# Designing a minibinder for a CheW-like domain

The starting design was a 65-residue helical minibinder set against a CheW-like domain-containing protein from Pseudomonadota. Every structure and outcome here was predicted, with nothing measured.

Target sequence: MSKRFNLREFQQSVLDRMQAQAAGGGSRVSTLGVQVGDESWLVDMADINEVMSPPPLTRVPLTKPWYCGVANVRGNLYSIVDISLYNGGAEIPHEGQSRVLLLGQKFAFNAGLLVSRVLGLRNATEWERTEQDGKVLLRDGSGQVWHKLEIAQLLQQPEFLQIGA

Starting binder: MDEEIERKSEQFKPILRELAPNKEDLKEFTTLFVHFFVTGPQNSEESIKIFKAFVRAAEEQAKSL

Modelled complex:
Amino acid sequence: MSKRFNLREFQQSVLDRMQAQAAGGGSRVSTLGVQVGDESWLVDMADINEVMSPPPLTRVPLTKPWYCGVANVRGNLYSIVDISLYNGGAEIPHEGQSRVLLLGQKFAFNAGLLVSRVLGLRNATEWERTEQDGKVLLRDGSGQVWHKLEIAQLLQQPEFLQIGA
Amino acid sequence: MDEEIERKSEQFKPILRELAPNKEDLKEFTTLFVHFFVTGPQNSEESIKIFKAFVRAAEEQAKSL
């Protein structure tokens, strides 16, 4: 009896269960819709640890306008970024409907993204998907266009790490 | 608490003048300091006070440069 054949079946079974858990438990279909300025965006819930009202900030000198400051969230310091300003849009108010999306711990970088408001969960699995210049666009059943915010790609952008002005 | 932060901030000022004597150096040092605190393990109350003291000293030096 070959353990290699059994291990292969076991590994494939684990992978299948992980993919089923991500998709079948609603985790893959669970994306958060947010408003960023005039644009509608989708963010995978797996990439978000928490959604909260904008916390008090410690401003940091000599930083770009989109770098809002540092927040103390239960003993952890987070960089808070205005994602609208980062993308060249208008400043998001820090009160009212605005929210901060705290990134998941898997990224090993404590950051929060300020968005104009949270629109709620969206099931985009059947939406039309197009890709242009590495950017993903989705079109829902009403014809509304949504931008996919890929957290891993955002964190790989050199500009995102260069907060100094 | 403000007194402790202010005391630590005064300790930072000569260090910042030595290590970051101009705006470009202060900008780079501040960026590195922030990244240290947001990429590290959970912060203690003491480390948060150190961060706030640093930011206060850096803000004051930025005004003088």

The binder's second and third helices lay over a largely hydrophobic target surface that included Val60, Pro61, Leu62, Val70, Leu77 and Ile163. Backbone hydrogen bonds joined binder Val38 to target Asn110, and binder Asn43, in the loop between those helices, to target Gly75.

Each design made two swaps in the baseline, the best binder up to that point. Swaps were carried forward only when they produced a new baseline.

## 1. Lys27→Met and Val38→Asn

In the binder's second helix, Lys27 lay against target Leu62, Gly164 and Ala165, and Val38 against target Tyr78 and Phe109. The variant's predicted binding underperformed the baseline.

Met27 kept the same neighbours. Asn38 retained the backbone bond and added a hydrogen bond to target Ser79, but left Tyr78. The polar gain may not have repaid the lost hydrophobic packing.

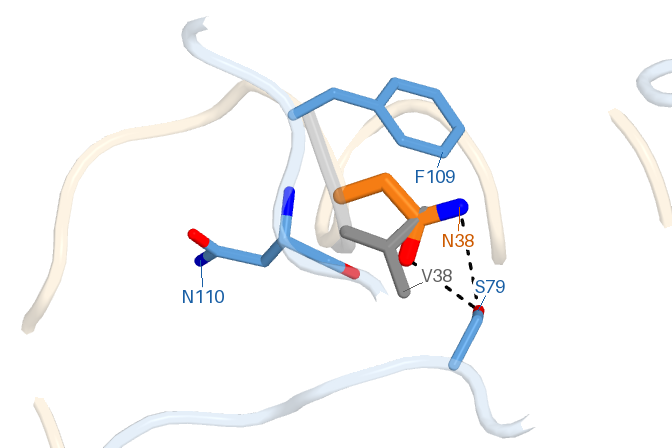
Val38→Asn near target Ser79, Phe109 and Asn110, with the old binder overlaid on the new pose (old side chain gray, new orange, target blue). The close-ups each come from a single predicted structure, whose polar contacts are dashed; only those that persist from model to model count as bonds in the text.

## 2. Ala20→Leu and Lys52→Gln

Ala20, in a binder loop, had no lasting target contact, and Lys52, in the third helix, only grazed target Thr58. For predicted binding the pair was beneficial, and this design became the baseline.

Neither position gained a contact, although binder Lys23 now reached target Leu62. The contacts did not readily explain the improvement.

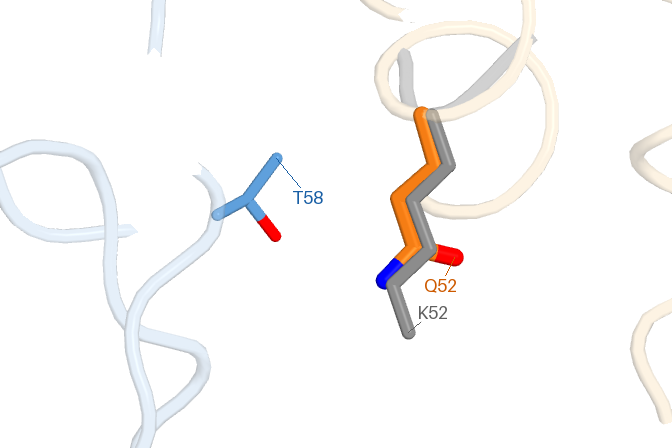
Lys52→Gln beside target Thr58.

## 3. Lys27→Glu and Glu59→Val

Lys27 rested on target Leu62, Gly164 and Ala165. In this baseline, third-helix Glu59 touched target Pro61 and formed a salt bridge with target Arg59. Together the swaps greatly worsened modelled binding.

Glu27 added a hydrogen bond to the target's Ala165 backbone, while Val59 kept only Pro61. Removing an acid near the target's arginine may have been costly, as may reversing the charge at binder position 27.

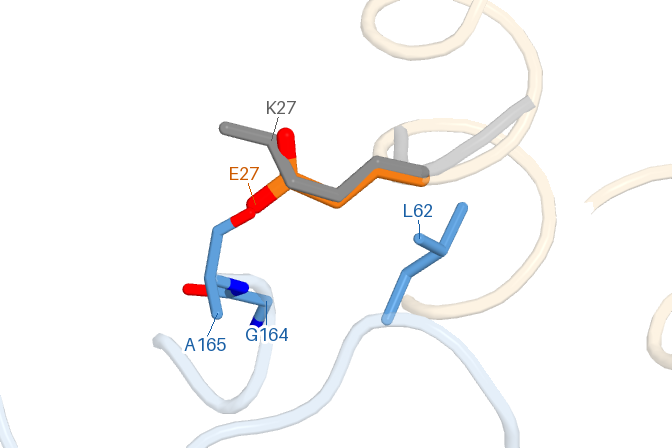
Lys27→Glu beside target Leu62, Gly164 and Ala165.

## 4. Val34→His and Ile48→Ser

Second-helix Val34 touched target Val60 and Ile163, and third-helix Ile48 touched target Gly75 and Leu77. With both swaps present, the binder's hold was expected to loosen sharply.

No reliable bound arrangement emerged. Both swaps put polar groups into hydrophobic contacts, and histidine may also have been too bulky.

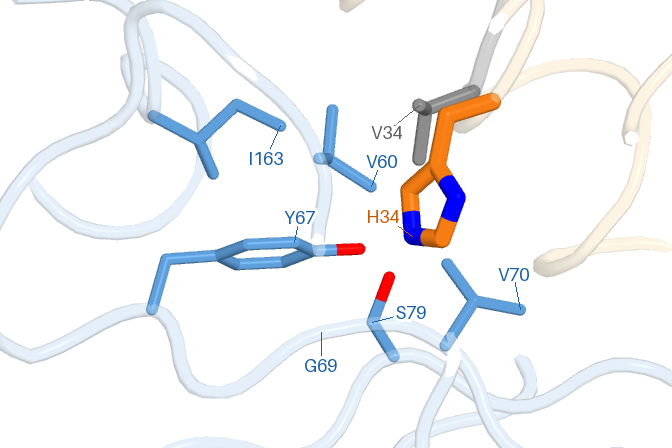
Val34→His overlaid on the earlier pose, near target Val60, Val70 and Ile163.

## 5. Leu26→Ile and Glu59→Arg

Leu26, in the second helix, met target Leu62, while Glu59 paired with target Arg59 and touched Pro61. This variant fell short of the baseline in predicted binding.

Ile26 still met Leu62. The binder's new arginine kept Pro61 and hydrogen-bonded to the backbone of target Arg59, but replacing opposite charges with like ones probably outweighed that bond.

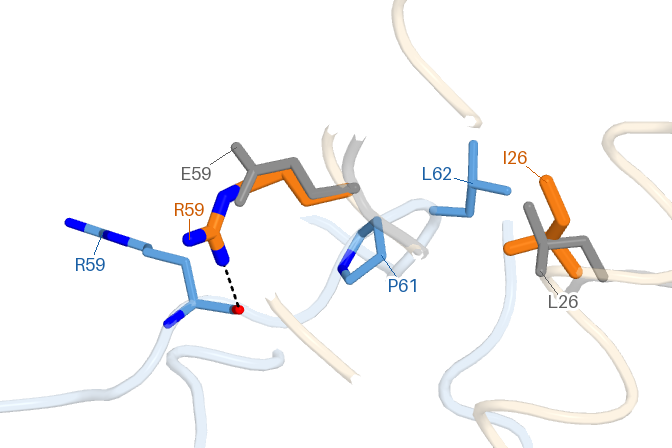
Glu59→Arg and Leu26→Ile beside target Arg59, Pro61 and Leu62.

## 6. Asn43→Arg and Phe51→Tyr

Asn43 touched target Leu77 and hydrogen-bonded to the backbones of Gly75 and Leu77. Third-helix Phe51 sat on target Val70 and Leu77. As far as computed binding went, the swaps were highly detrimental.

The binder could not be placed with confidence. Tyrosine's hydroxyl may have suited the hydrophobic patch poorly, and arginine brought a long, charged side chain near target Arg74.

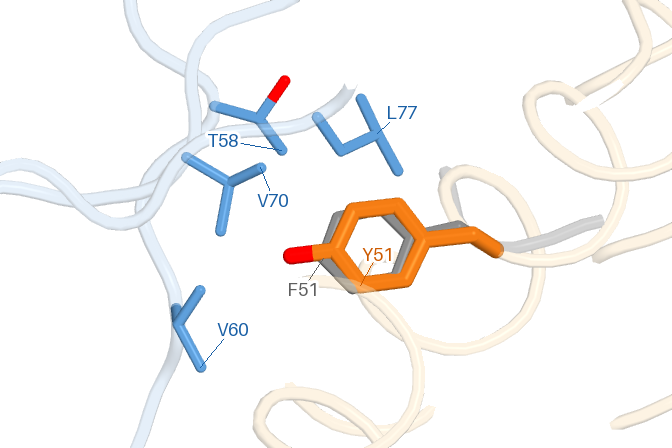
Phe51→Tyr overlaid on the earlier pose, near target Val60, Val70 and Leu77.

## 7. Asn43→Ser and Ala58→Lys

Asn43 linked the binder's loop to target Gly75 and Leu77, and third-helix Ala58 brushed target Pro61. This combination made predicted binding much worse.

Ser43 kept only the hydrogen bond to Leu77. Lys58 lay against target Pro61 and Leu62, while binder Lys23, Leu26 and Lys27 all lost Leu62. The longer side chain may have displaced that end of the second helix.

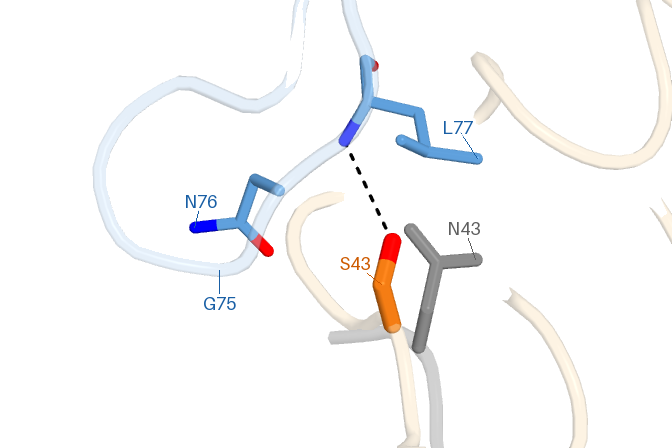
Asn43→Ser near target Gly75, Asn76 and Leu77, with the old binder overlaid on the new pose.

## 8. Val38→Ile and Phe51→Tyr

Val38 touched target Leu77, Tyr78 and Phe109 and bonded to the Asn110 backbone. Phe51 covered target Val70 and Leu77. Given these swaps, the modelled hold weakened severely.

The pose was again uncertain. Tyr51 was shared with design 6, making it the likelier cause, although isoleucine could have crowded the backbone bond.

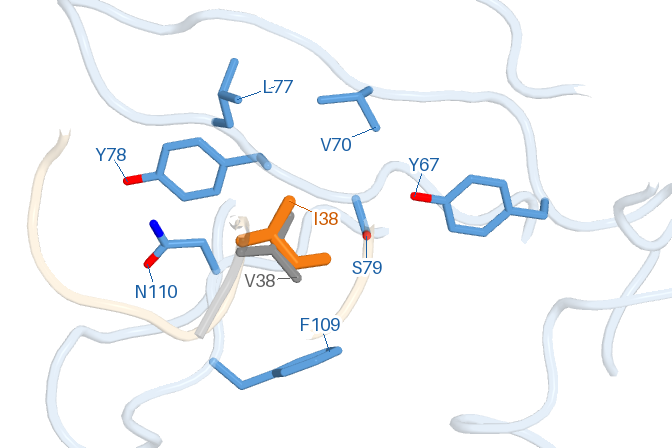
Val38→Ile overlaid on the earlier pose, near target Leu77, Tyr78, Phe109 and Asn110.

## 9. Thr39→Ile and Phe51→Lys

Thr39, in the second helix, leaned on target Phe109, and Phe51 on target Val70 and Leu77. The variant's predicted binding trailed the baseline by a wide margin.

No dependable complex resulted. Placing a charge where the aromatic ring had covered hydrophobic residues was probably the larger disturbance.

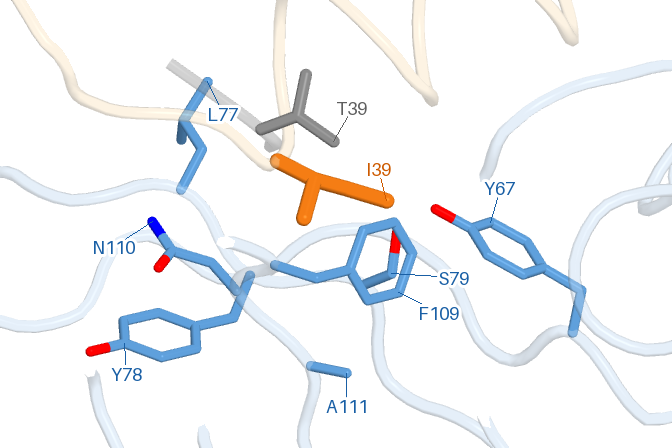
Thr39→Ile overlaid on the earlier pose, near target Tyr78, Phe109 and Asn110.

## 10. Gln42→Lys and Asn43→Leu

In the binder's loop, Gln42 touched target Asn76, and Asn43 bonded to target Gly75 and Leu77. The swaps were beneficial for computed binding, and this design became the baseline.

Lys42 lay against Gly75 and hydrogen-bonded to Asn76 through its backbone. Leu43 lost the hydrogen bond to Leu77 but kept its packing there and the backbone bond to Gly75. Binder Ile48 gained target Asn72 and binder Thr30 gained target Pro61, while binder Val34 and Val38 lost target Ile163 and Phe109, respectively. The loop may have seated better, though neither swap could be credited alone.

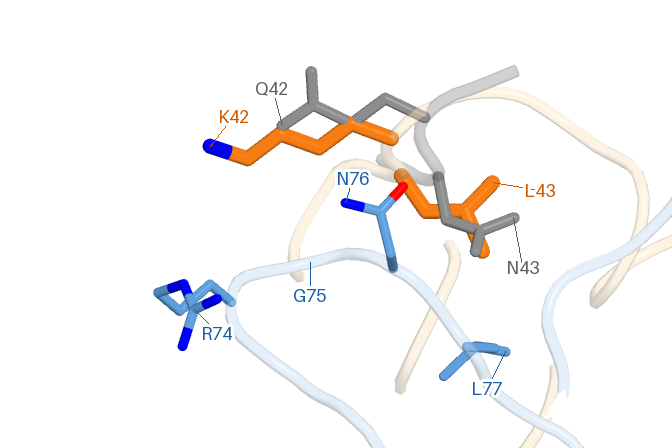
Asn43→Leu and Gln42→Lys beside target Arg74, Gly75, Asn76 and Leu77.

## 11. Val34→Leu and Val55→Ile

Val34 and third-helix Val55 both touched target Val60, and Val55 also met target Thr58. Enlarging the two greatly worsened predicted binding.

Leu34 additionally reached target Tyr67 and Ile163, but Ile55 lost Thr58. Binder Thr30, Val38 and Ile48 also each lost a partner, suggesting that extra bulk around Val60 shifted the helices.

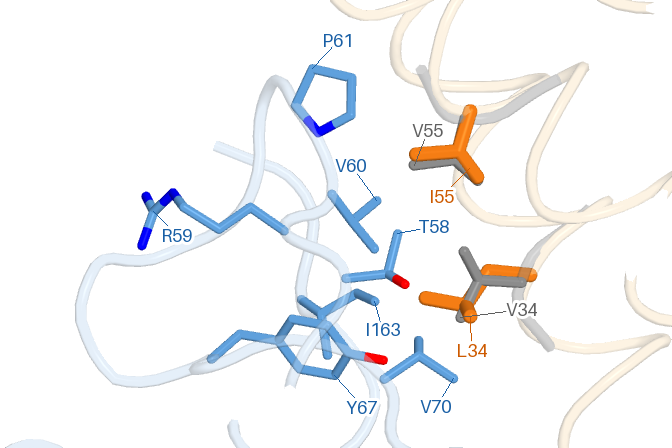
Val34→Leu and Val55→Ile near target Thr58, Val60, Tyr67 and Ile163.

## 12. Phe51→Ile and Glu59→Ile

Phe51 sat on target Val70 and Leu77. Glu59 touched target Pro61, with no salt bridge in this baseline. With both isoleucines present, the hold was expected to loosen drastically.

The modelling found no convincing pose. Hydrophobicity alone may not have sufficed at binder position 51, where a branched side chain could not reproduce a flat ring.

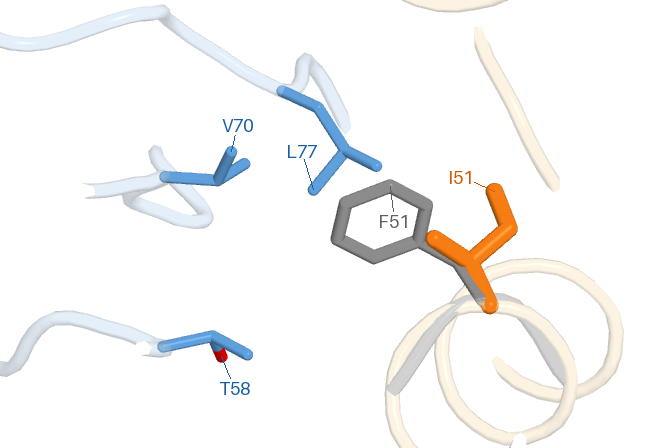
Phe51→Ile overlaid on the earlier pose, near target Thr58, Val70 and Leu77.

## 13. Phe37→Met and Glu59→Lys

Second-helix Phe37 rested on target Leu77, and Glu59 on target Pro61. The variant's modelled binding fell far below the baseline.

Both new residues kept those partners, but binder Thr30, Ile48 and Val55 lost target Pro61, Asn72 and Val60, respectively. Flexible methionine may have supported the interface less well, and lysine may have been repelled by target Arg59.

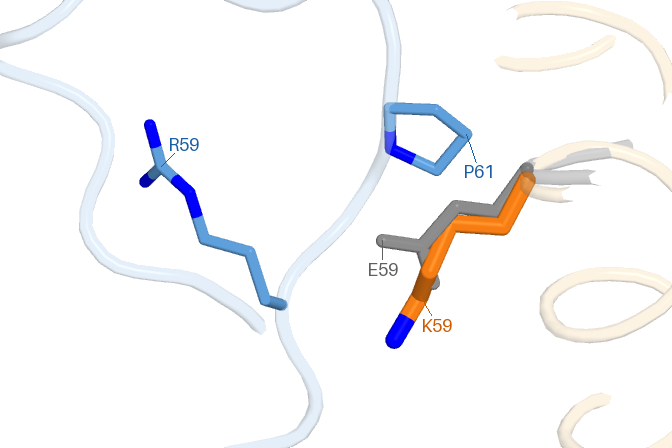
Glu59→Lys near target Arg59 and Pro61, with the old binder overlaid on the new pose.

## 14. Leu43→Ala and Gln52→Tyr

Leu43 touched target Leu77 and bonded to the Gly75 backbone, while Gln52 skimmed target Thr58. For predicted binding the pair was about neutral, and the baseline stayed.

Ala43 made only faint contact with Gly75, whereas Tyr52 settled against Thr58 and Leu77. The ring may have made up for the missing leucine, or neither position mattered much here.

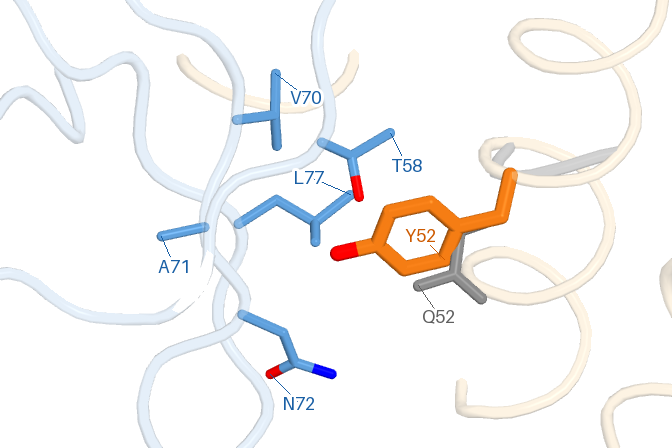
Gln52→Tyr near target Thr58, Asn72 and Leu77, with the old binder overlaid on the new pose.

## 15. Lys42→Met and Glu59→Lys

Lys42 touched target Gly75 and bonded to Asn76 through its backbone, and Glu59 lay on target Pro61. These swaps markedly worsened computed binding.

Met42 preserved both interactions. Binder Lys59 touched Pro61 and now also target Arg59, bringing positive residues together. Its presence in design 13 as well made it the stronger suspect.

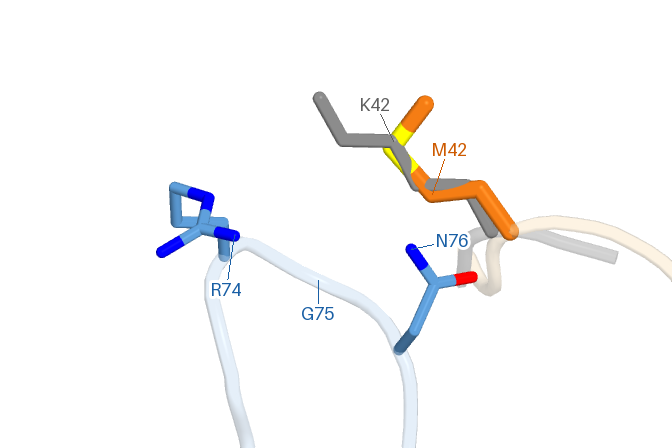
Lys42→Met beside target Arg74, Gly75 and Asn76.

## 16. Val34→Phe and Lys42→Asn

Val34 met target Val60, and Lys42 met target Gly75 and Asn76. With these replacements, the predicted hold became far looser.

No trustworthy pose was obtained. As with histidine and leucine, the residue at binder position 34 may have been too large, although Asn42 could have contributed.

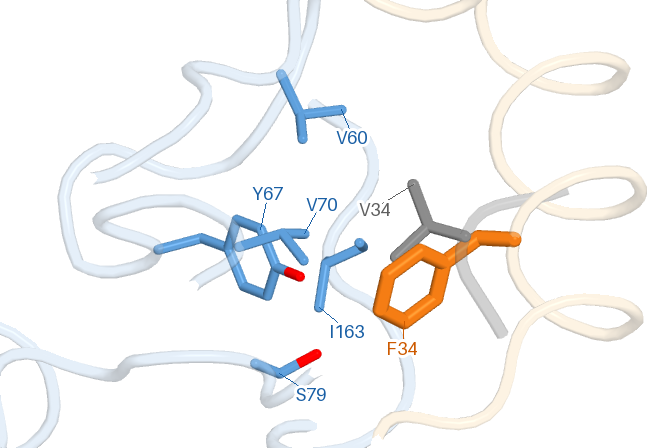
Val34→Phe overlaid on the earlier pose, near target Val60, Tyr67, Val70 and Ile163.

## 17. Lys23→Ala and Val55→Phe

Second-helix Lys23 touched target Leu62, and Val55 touched target Thr58 and Val60. This variant badly underperformed the baseline in predicted binding.

Ala23 scarcely reached Leu62. Phe55 kept both partners, but binder Thr30 lost target Pro61 and binder Val38 lost target Leu77. Crowding near Val60 was again plausible, alongside thinner coverage of Leu62.

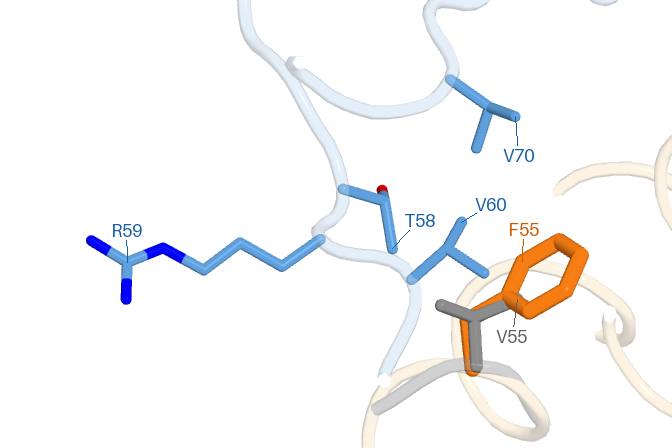
Val55→Phe near target Thr58, Val60 and Val70, with the old binder overlaid on the new pose.

## What the target favored

Design 10 was the best overall, carrying Ala20→Leu, Lys52→Gln, Gln42→Lys and Asn43→Leu. Its interface was modelled with confidence, and its predicted binding was far better than the starting design's.

Final binder: MDEEIERKSEQFKPILRELLPNKEDLKEFTTLFVHFFVTGPKLSEESIKIFQAFVRAAEEQAKSL

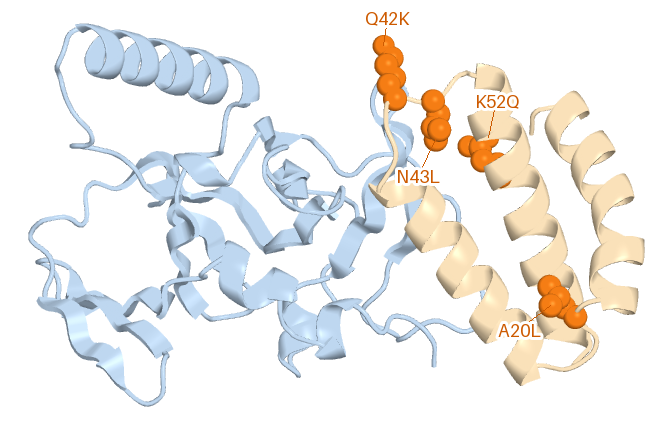
The final complex, with the target pale blue, the binder pale orange and the changed side chains as orange spheres.

Because swaps came in pairs, preferences at single positions remained inferences. The predictions favored a closely fitted hydrophobic centre: binder Phe51 on target Val70 and Leu77, supported by binder Phe37, Val38 and Ile48, with the small binder residues Val34 and Val55 around target Val60. Every design replacing Phe51 lost a reliable pose, and every design enlarging Val34 or Val55 fared far worse.

At the edges, the predictions favored binder Lys23, Leu26, Lys27 and Ala62 covering target Leu62, and an acidic residue at binder position 59 near target Arg59, even without a steady salt bridge. The best design also kept Val38's backbone bonds to target Asn110. The binder's loop offered room for improvement, with Lys42 and Leu43 along target Gly75 to Leu77, although Ala43 was tolerated alongside Tyr52.

The changes to avoid, according to the predictions, were polar or charged groups in the hydrophobic centre, added bulk around target Val60, and positive charge beside target Arg59.